# Side-chain swaps in a minibinder against a DUF305 protein

A methionine sits at the heart of this binding site, on a helix where other methionines lie beside charged residues. The target is a DUF305 domain-containing protein from Hyphomicrobiales, and its partner is a 93-residue minibinder. Every structure and binding effect described here is a computer prediction, not a measurement.

Target sequence: MKRFTFSLFALGLLVASPALAQDHSGHAAGMAHDKTSAAYMEAMKRMDAAMASAPMSGKPGVDFAEMMIPHHQSAIDMAKAYLESGENDPTITKIARDVVASQEREIAELRDWLKAHGGQ

Starting binder: DLAGLLEDVKTPREAMKASRKARKLGENLPITKEEFEKVAEAVKKAAKKLNLVADSMFAYLEKEAKKAGDDEKELRELFEDYLILLNFLATWQ

The predicted pose of the binder on its target:
Amino acid sequence: MKRFTFSLFALGLLVASPALAQDHSGHAAGMAHDKTSAAYMEAMKRMDAAMASAPMSGKPGVDFAEMMIPHHQSAIDMAKAYLESGENDPTITKIARDVVASQEREIAELRDWLKAHGGQ
Amino acid sequence: DLAGLLEDVKTPREAMKASRKARKLGENLPITKEEFEKVAEAVKKAAKKLNLVADSMFAYLEKEAKKAGDDEKELRELFEDYLILLNFLATWQ
């Protein structure tokens, strides 16, 4: 739970960056920010679709895992989009890299748990 | 009135419910430029009221809305994007 809360907070920070709105350097930098924002929006749309299609069993552990996998995938997608953005802020870069590494591992754990408890 | 669903939200949980309801009801309605603009403004006001910070994402969607003009197919996609963004921000409380 605490790792999920930290990861959710870090993802919210990436979406809320006001620095993208203050670009003075011209058209190419504006297009790079637009590409990153589009990737963030696409990650949100993929999460929304996956959550809408997730079966809800009524079993707390199964329902938690089914909901957390698409949340984690969205966080990973957004972190990768930031890392490809070219901004390279040292604080956000470290957070994004940590998000990718830890949440890929957690998705694998959640999927393994579901396989063992969902009867295949 | 789809925008009306968003005017009274007081909590992130209410914003999530209102977003889902607006999307569901909107499936059967034309999303005209006028209706889209009312919903987009209501989403921004709800996010501000709930202290959900997303200035760069709203600026991006506003730029896309200018490109869409009066194209109702594109406005329907943007209508969905605004509501998905609000739901996402409310989830990350």
């Amino acid at each position: 739970m605490k790792r999920f809360t930290f990861s959710l907070f870090a993802l919210g920070l990436l979406v809320a960056s006001p620095a993208l709105a203050q670009d003075h350097s011209g058209h190419a930098a504006g297009m790079a920010h637009d590409k990153t924002s589009a990737a963030y929006m696409e990650a949100m749309k993929r999460m929304d679709a996956a959550m809408a299609s997730a079966p809800m069993s009524g079993k707390p552990g199964v329902d938690f895992a089914e909901m957390m996998i698409p949340h984690h995938q969205s966080a990973i997608d957004m972190a990768k989009a930031y890392l490809e953005s070219g901004e390279n802020d040292p604080t956000i870069t470290k957070i994004a890299r940590d998000v990718v590494a830890s949440q890929e591992r957690e998705i694998a754990e959640l999927r393994d748990w579901l396989k063992a408890h969902g009867g295949q | 009135d789809l925008a009306g669903l968003l005017e009274d939200v007081k909590t992130p949980r209410e914003a999530m419910k209102a977003s889902r309801k607006a999307r569901k009801l909107g499936e059967n309605l034309p999303i005209t430029k006028e209706e889209f603009e009312k919903v987009a403004e209501a989403v921004k006001k709800a996010a501000k009221k709930l202290n959900l910070v997303a200035d760069s994402m709203f600026a991006y969607l506003e730029k896309e809305a200018k490109k869409a003009g009066d194209d109702e197919k594109e406005l329907r996609e943007l209508f969905e994007d605004y509501l998905i963004l609000l739901n996402f921000l409310a989830t990350w409380q």

That methionine is the target's M44. At the start, I84, L85 and F88 of binder helix 5 gather around it, while W92 reaches target S7, L8 and L11. Binder helix 4 lays M57 and Y60 along the target stretch from D34 to M41. Binder R23, K63 and D81 form salt bridges with target D48, D34 and K45, respectively. Each design below is made from the best design so far and compared with it.

## 1. Positions 84 and 85

The first design swaps I to F at position 84 and L to F at position 85, and the modelled interface deteriorates sharply. Both original side chains rest on target M44, with I84 also meeting M41 and D48. Afterwards the binder cannot be placed reliably. Adjacent rings may be too bulky here, though neither swap can be blamed alone.

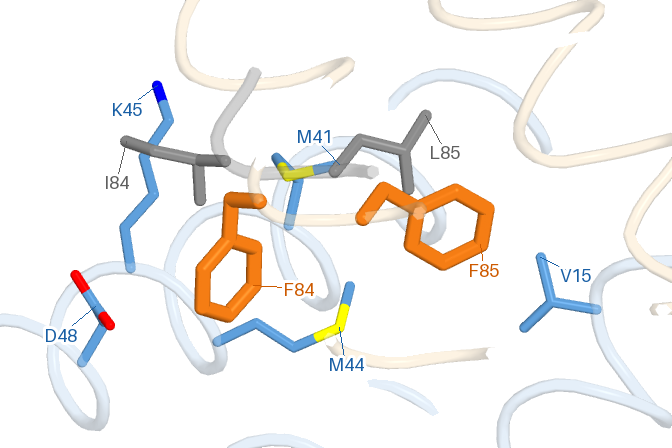
I to F at position 84 and L to F at position 85, with old side chains gray, new ones orange, and target residues including M41, M44 and D48 blue. These views use one predicted model apiece and draw its polar contacts as dashes; a bond that most other predictions lack is treated as absent in the text.

## 2. Position 85

Swapping L to W at position 85 alone comes out far behind in the prediction. Leucine lies against target M44, whereas tryptophan leaves no dependable binding arrangement. Its large indole ring probably lacks room in the interface as it stands.

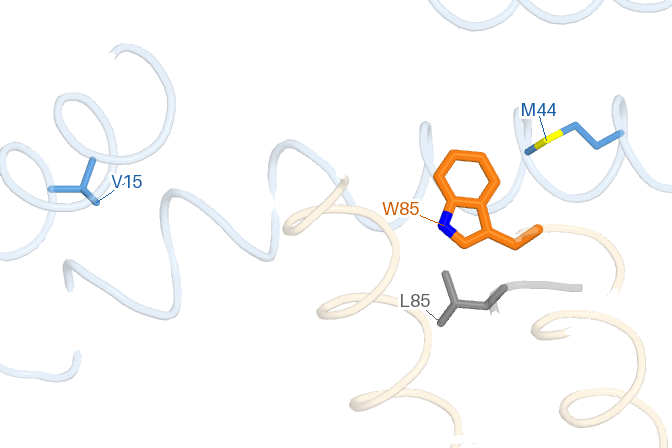
L to W at position 85, beside target V15 and M44.

## 3. Position 88

With F to D at position 88, the modelled interface deteriorates. The phenylalanine on helix 5 spans target V15, M44, M47 and M78, while aspartate keeps only M44. Burying a carboxylate costs it its surrounding water, and this nonpolar patch probably offers little in return.

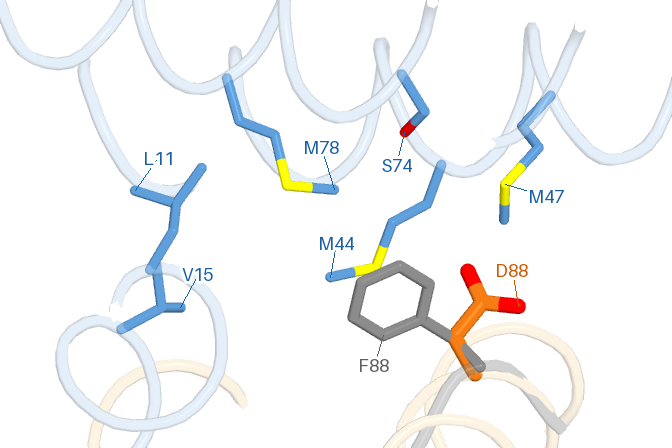
F to D at position 88, among target V15, M44, M47 and M78.

## 4. Positions 30, 60 and 92

This design combines P to E at position 30, Y to N at position 60 and W to F at position 92, and falls far behind in the prediction. Binder P30, in a loop, has no lasting target contact, but Y60 covers target D34, S37 and A38, and W92 meets S7, L8 and L11. The new complex is too uncertain to interpret. Losing the tyrosine ring is one plausible cause.

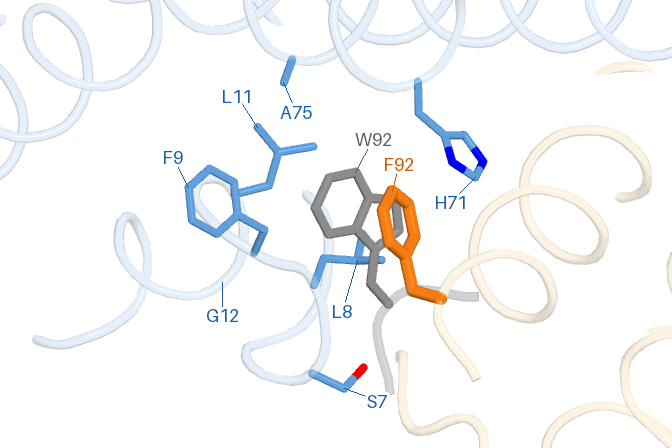
W to F at position 92, near target S7, L8 and L11.

## 5. Positions 91 and 92

Swapping T to S at position 91 and W to F at position 92 improves the modelled interface. On helix 5, T91 only grazes target H71, and serine has no consistent partner. The ring at 92 moves from target S7, L8 and L11 to L11 and G12. A smaller ring may sit more comfortably there, but the gain belongs to the pair. Both swaps are carried forward.

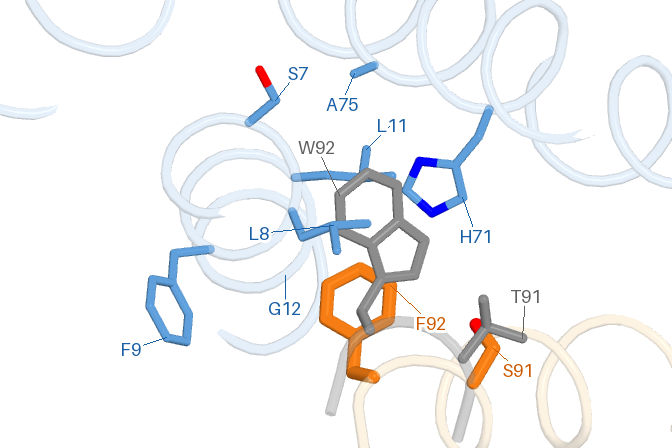
W to F at position 92 and T to S at position 91, with target L11, G12 and H71.

## 6. Position 85

On this updated binder, L to W at position 85 again makes the modelled interface deteriorate severely. Leucine's contact with target M44 gives way to a complex with no trustworthy geometry. The swaps at 91 and 92 apparently create no room for tryptophan.

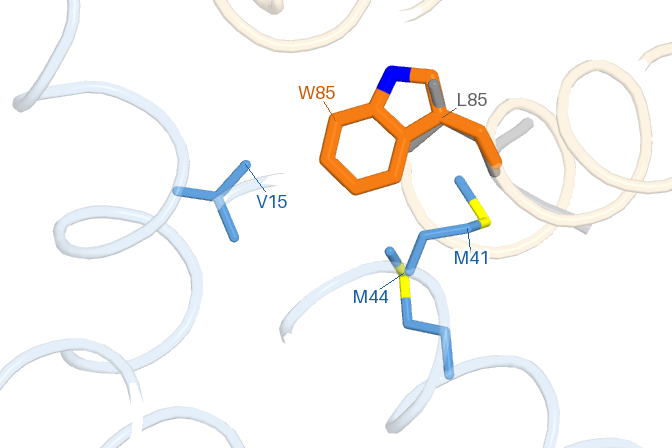
L to W at position 85, alongside target V15, M41 and M44.

## 7. Positions 85 and 92

Pairing L to N at position 85 with F to Y at position 92 leaves the design far behind in the prediction. Asparagine merely brushes target M41 and M44, where leucine sits against M44. Tyrosine leaves target L11 and G12 for H71. Both swaps add polarity to nonpolar contacts, so either could contribute.

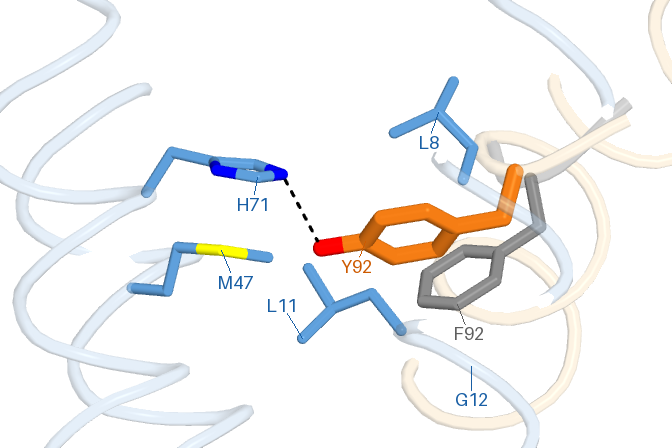
F to Y at position 92, with target L11, G12 and H71.

## 8. Positions 23 and 60

After R to M at position 23 and Y to F at position 60, the modelled interface deteriorates. Arginine on helix 2 forms a salt bridge with target D48, whereas uncharged methionine finds no steady partner. Phenylalanine keeps tyrosine's contacts with target D34, S37 and A38, making the lost charge pair the likelier explanation.

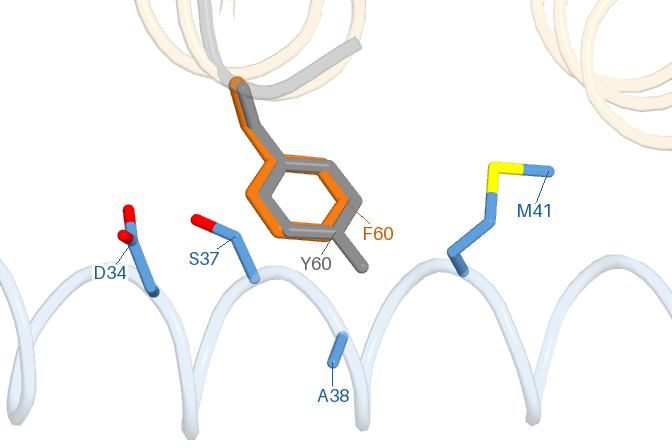
Y to F at position 60, against target D34, S37 and A38.

## 9. Positions 56, 57 and 88

This design swaps S to G at position 56, M to V at position 57 and F to G at position 88, and comes out ahead in the prediction. On helix 4, position 56 exchanges contact with target A21 for a backbone hydrogen bond to S37, while valine retains methionine's partners, S37, Y40 and M41. Position 88 gives up broad contact with target L11, V15, M44, M47 and M78, and now only skims M44 and M47.

The binder also shifts. Its L61 and L85 reach target M41, S91 gains a backbone hydrogen bond to H71, and F92 now lies against M44, M47, H71 and M78, although binder K63 loses its packing against D34. Smaller side chains plausibly let the helices resettle, with F92 taking over much of the patch that F88 vacates. All three swaps are kept, and their separate contributions are unknown.

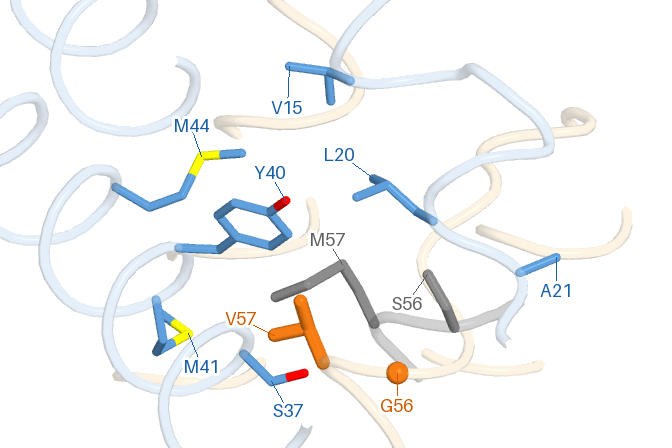
M to V at position 57 and S to G at position 56, near target A21, S37, Y40 and M41.

## 10. Positions 81, 91 and 92

Together, D to W at position 81, S to L at position 91 and F to L at position 92 put the design far behind in the prediction. No reliable complex emerges. The swaps remove the charge that pairs with target K45, the hydroxyl available to H71 and the ring among the methionines. Any of these helix 5 losses could matter.

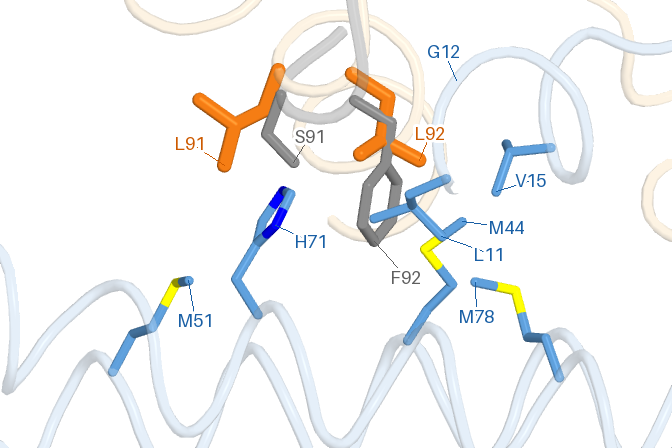
F to L at position 92 and S to L at position 91, overlaid on the earlier design's pose near target M44, H71 and M78.

## 11. Position 92

With only F to Y at position 92, the modelled interface deteriorates. Tyrosine keeps target H71 and M78, adds L11 and hydrogen bonds to S74, while binder V53 gains contact with target A16. However, the ring leaves M44 and M47. The new hydrogen bond seems not to repay that lost methionine packing.

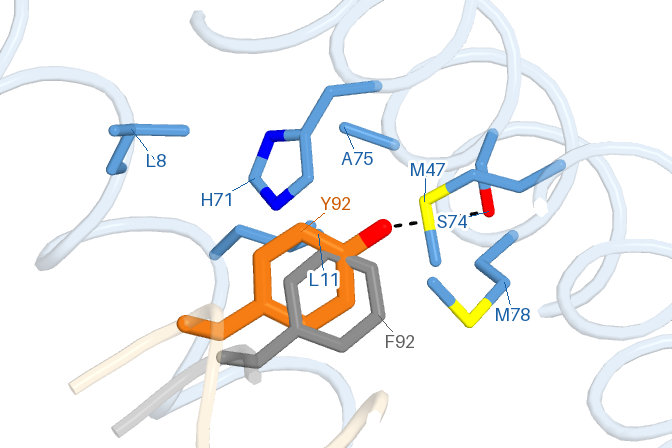
F to Y at position 92, among target M47, H71, S74 and M78.

## 12. Position 85

The swap of L to W at position 85 returns, and this time the modelled interface improves. Tryptophan keeps leucine's contacts with target M41 and M44 and extends to Y40. Binder K63 regains packing against target D34, while V57 loses M41.

The same swap falls far behind in designs 2 and 6. The smaller residues and shifted placement from design 9 probably supply room for the indole, so a swap's value depends on its surroundings. W85 joins the best design so far.

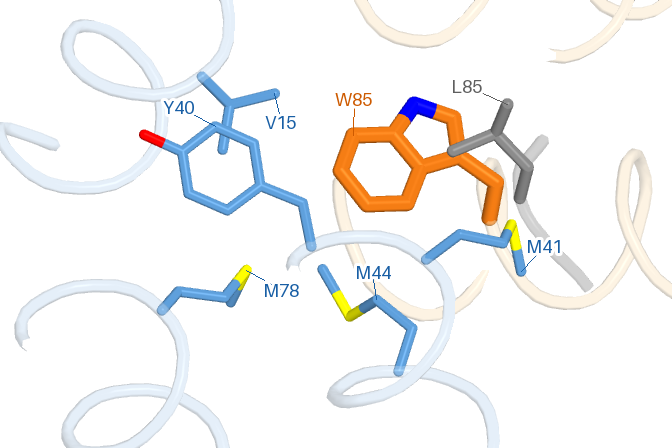
L to W at position 85, beside target Y40, M41 and M44.

## 13. Positions 23, 53 and 84

Swapping R to I at position 23, V to I at position 53 and I to K at position 84 makes the modelled interface deteriorate greatly. Beforehand, R23 pairs with target D48, loop residue V53 touches A16, and I84 lies across M41, M44, K45 and D48. Afterwards the binder's placement is uncertain. Removing a salt bridge and putting a charge beside methionines are both plausible costs.

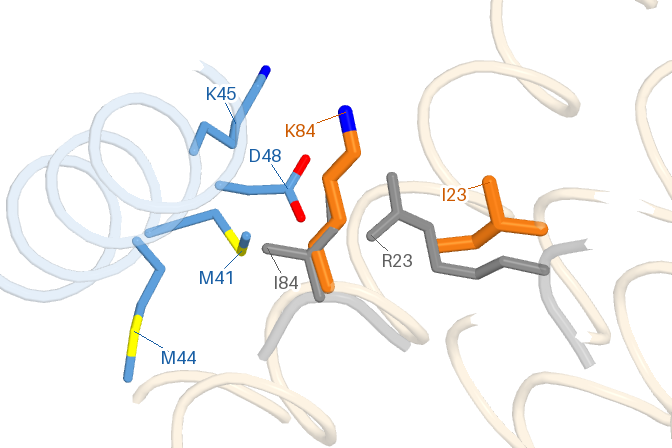
I to K at position 84 and R to I at position 23, with target M41, M44, K45 and D48.

## 14. Position 88

A swap of G to A at position 88 comes out far behind in the prediction. Glycine scarcely meets target M44 and M47. Alanine rests against M44, and binder F92 loses target M78. Although alanine usually favors helices, its methyl group may act as a wedge here. The much larger F88 fits earlier designs, but those sit differently on the target.

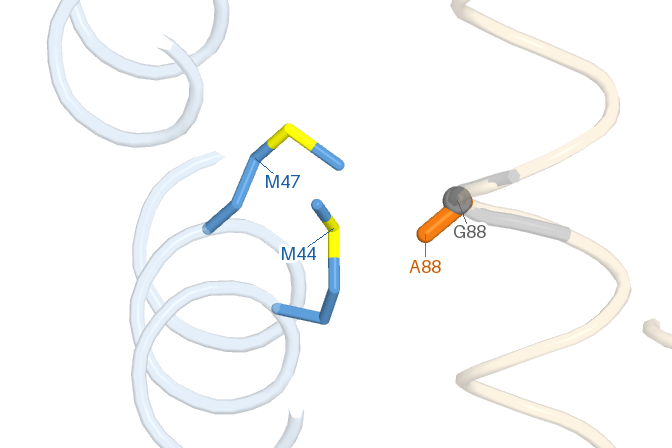
G to A at position 88, facing target M44 and M47.

## 15. Positions 30, 56 and 57

With P to E at position 30, G to S at position 56 and V to M at position 57, the modelled interface deteriorates. Position 30 still has no stable target contact. Serine trades glycine's backbone hydrogen bond for glancing contacts with target P18, A19, Q22 and S37. Methionine adds target M41, but binder L61, K63 and D81 lose packing against M41, D34 and K45, respectively. This partial reversal of design 9 suggests that the smaller helix 4 pair is useful.

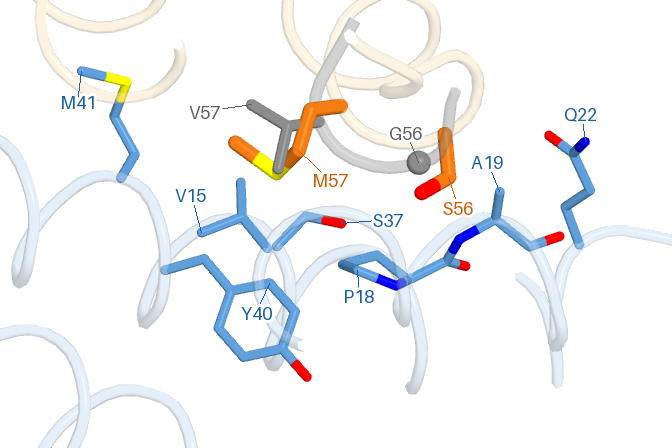
V to M at position 57 and G to S at position 56, near target Q22, S37, Y40 and M41.

## 16. Position 92

Changing F to P at position 92 sends the design far behind in the prediction. Phenylalanine nestles among target L11, M44, M47, H71, A75 and M78, and proline holds none of them. The binder shifts, and its S91 loses hydrogen bonding to target H71. Besides removing the aromatic ring, proline may distort the end of helix 5.

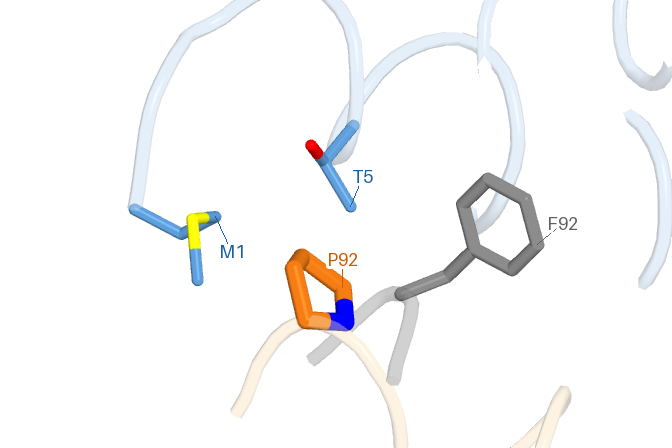
F to P at position 92, with the old binder overlaid on the new pose and target M1 and T5 drawn.

## 17. Positions 60 and 91

The design with Y to W at position 60 and S to E at position 91 comes out behind in the prediction. Tryptophan keeps target S37 and A38 and adds D34 and M41, while binder L61 and K63 lose their packing against M41 and D34. Glutamate touches target M51 and H71 and still hydrogen bonds to H71, but the backbone hydrogen bond disappears. The larger side chains may displace useful contacts as they make their own.

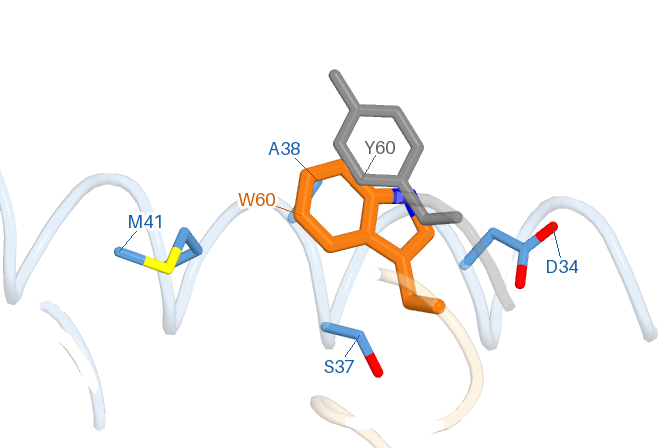
Y to W at position 60, alongside target D34, S37, A38 and M41.

## 18. Positions 60 and 84

After Y to A at position 60 and I to F at position 84, the modelled interface deteriorates steeply, and no credible placement remains. Alanine probably cannot cover target S37 and A38 as tyrosine does, and phenylalanine may crowd isoleucine's seat between M41, M44, K45 and D48. These effects cannot be separated.

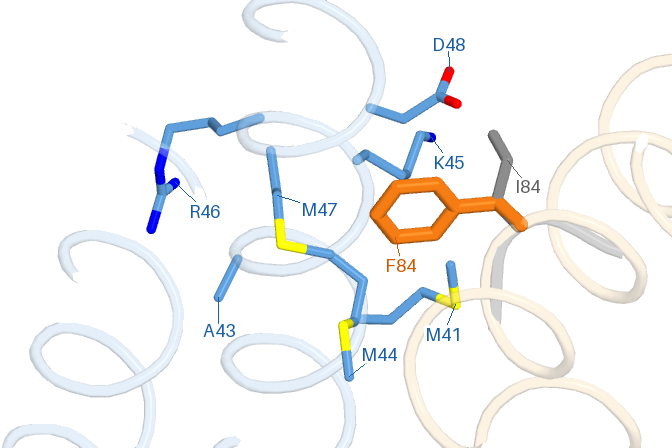
I to F at position 84, overlaid on the earlier design's pose near target M41, M44, K45 and D48.

## What this target wants from a binder

Design 12 is the best overall, far ahead of the start in the prediction. It carries S to G at position 56, M to V at 57, L to W at 85, F to G at 88, T to S at 91 and W to F at 92.

Final binder: DLAGLLEDVKTPREAMKASRKARKLGENLPITKEEFEKVAEAVKKAAKKLNLVADGVFAYLEKEAKKAGDDEKELRELFEDYLIWLNGLASFQ

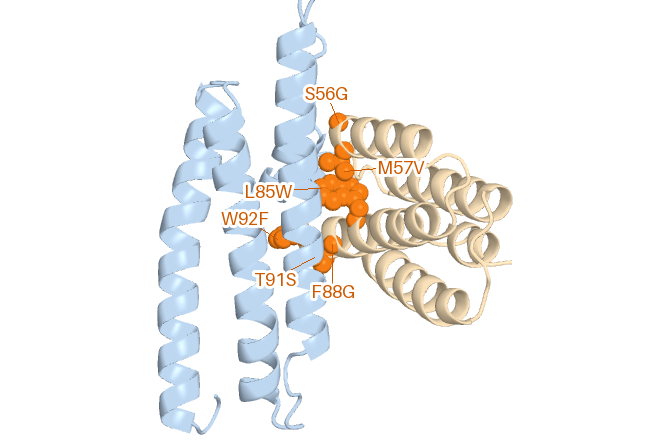
The whole final complex, with the target pale blue, the binder pale orange and side chains that differ from the start as orange spheres.

The predictions favor nonpolar cover for the target's methionines, supplied by binder L61, I84, W85 and F92. Small residues appear to make this fit possible: glycine at 56 and 88, and valine at 57. Tryptophan at 85 is favored only once those three are in place. Around this core, the favored binder keeps Y60 over target S37 and A38, S91 hydrogen bonded to H71, and R23, K63 and D81 paired with target D48, D34 and K45. Support for these outer positions, and for I84, rests on contacts and combined swaps.

In this final arrangement, the predictions disfavor even a methyl group at binder position 88, as well as proline at 92. Earlier designs also argue against a hydroxyl on the ring at 92 and against charged or polar side chains facing the methionines. Extra bulk is favored only where neighboring residues appear to leave room for it.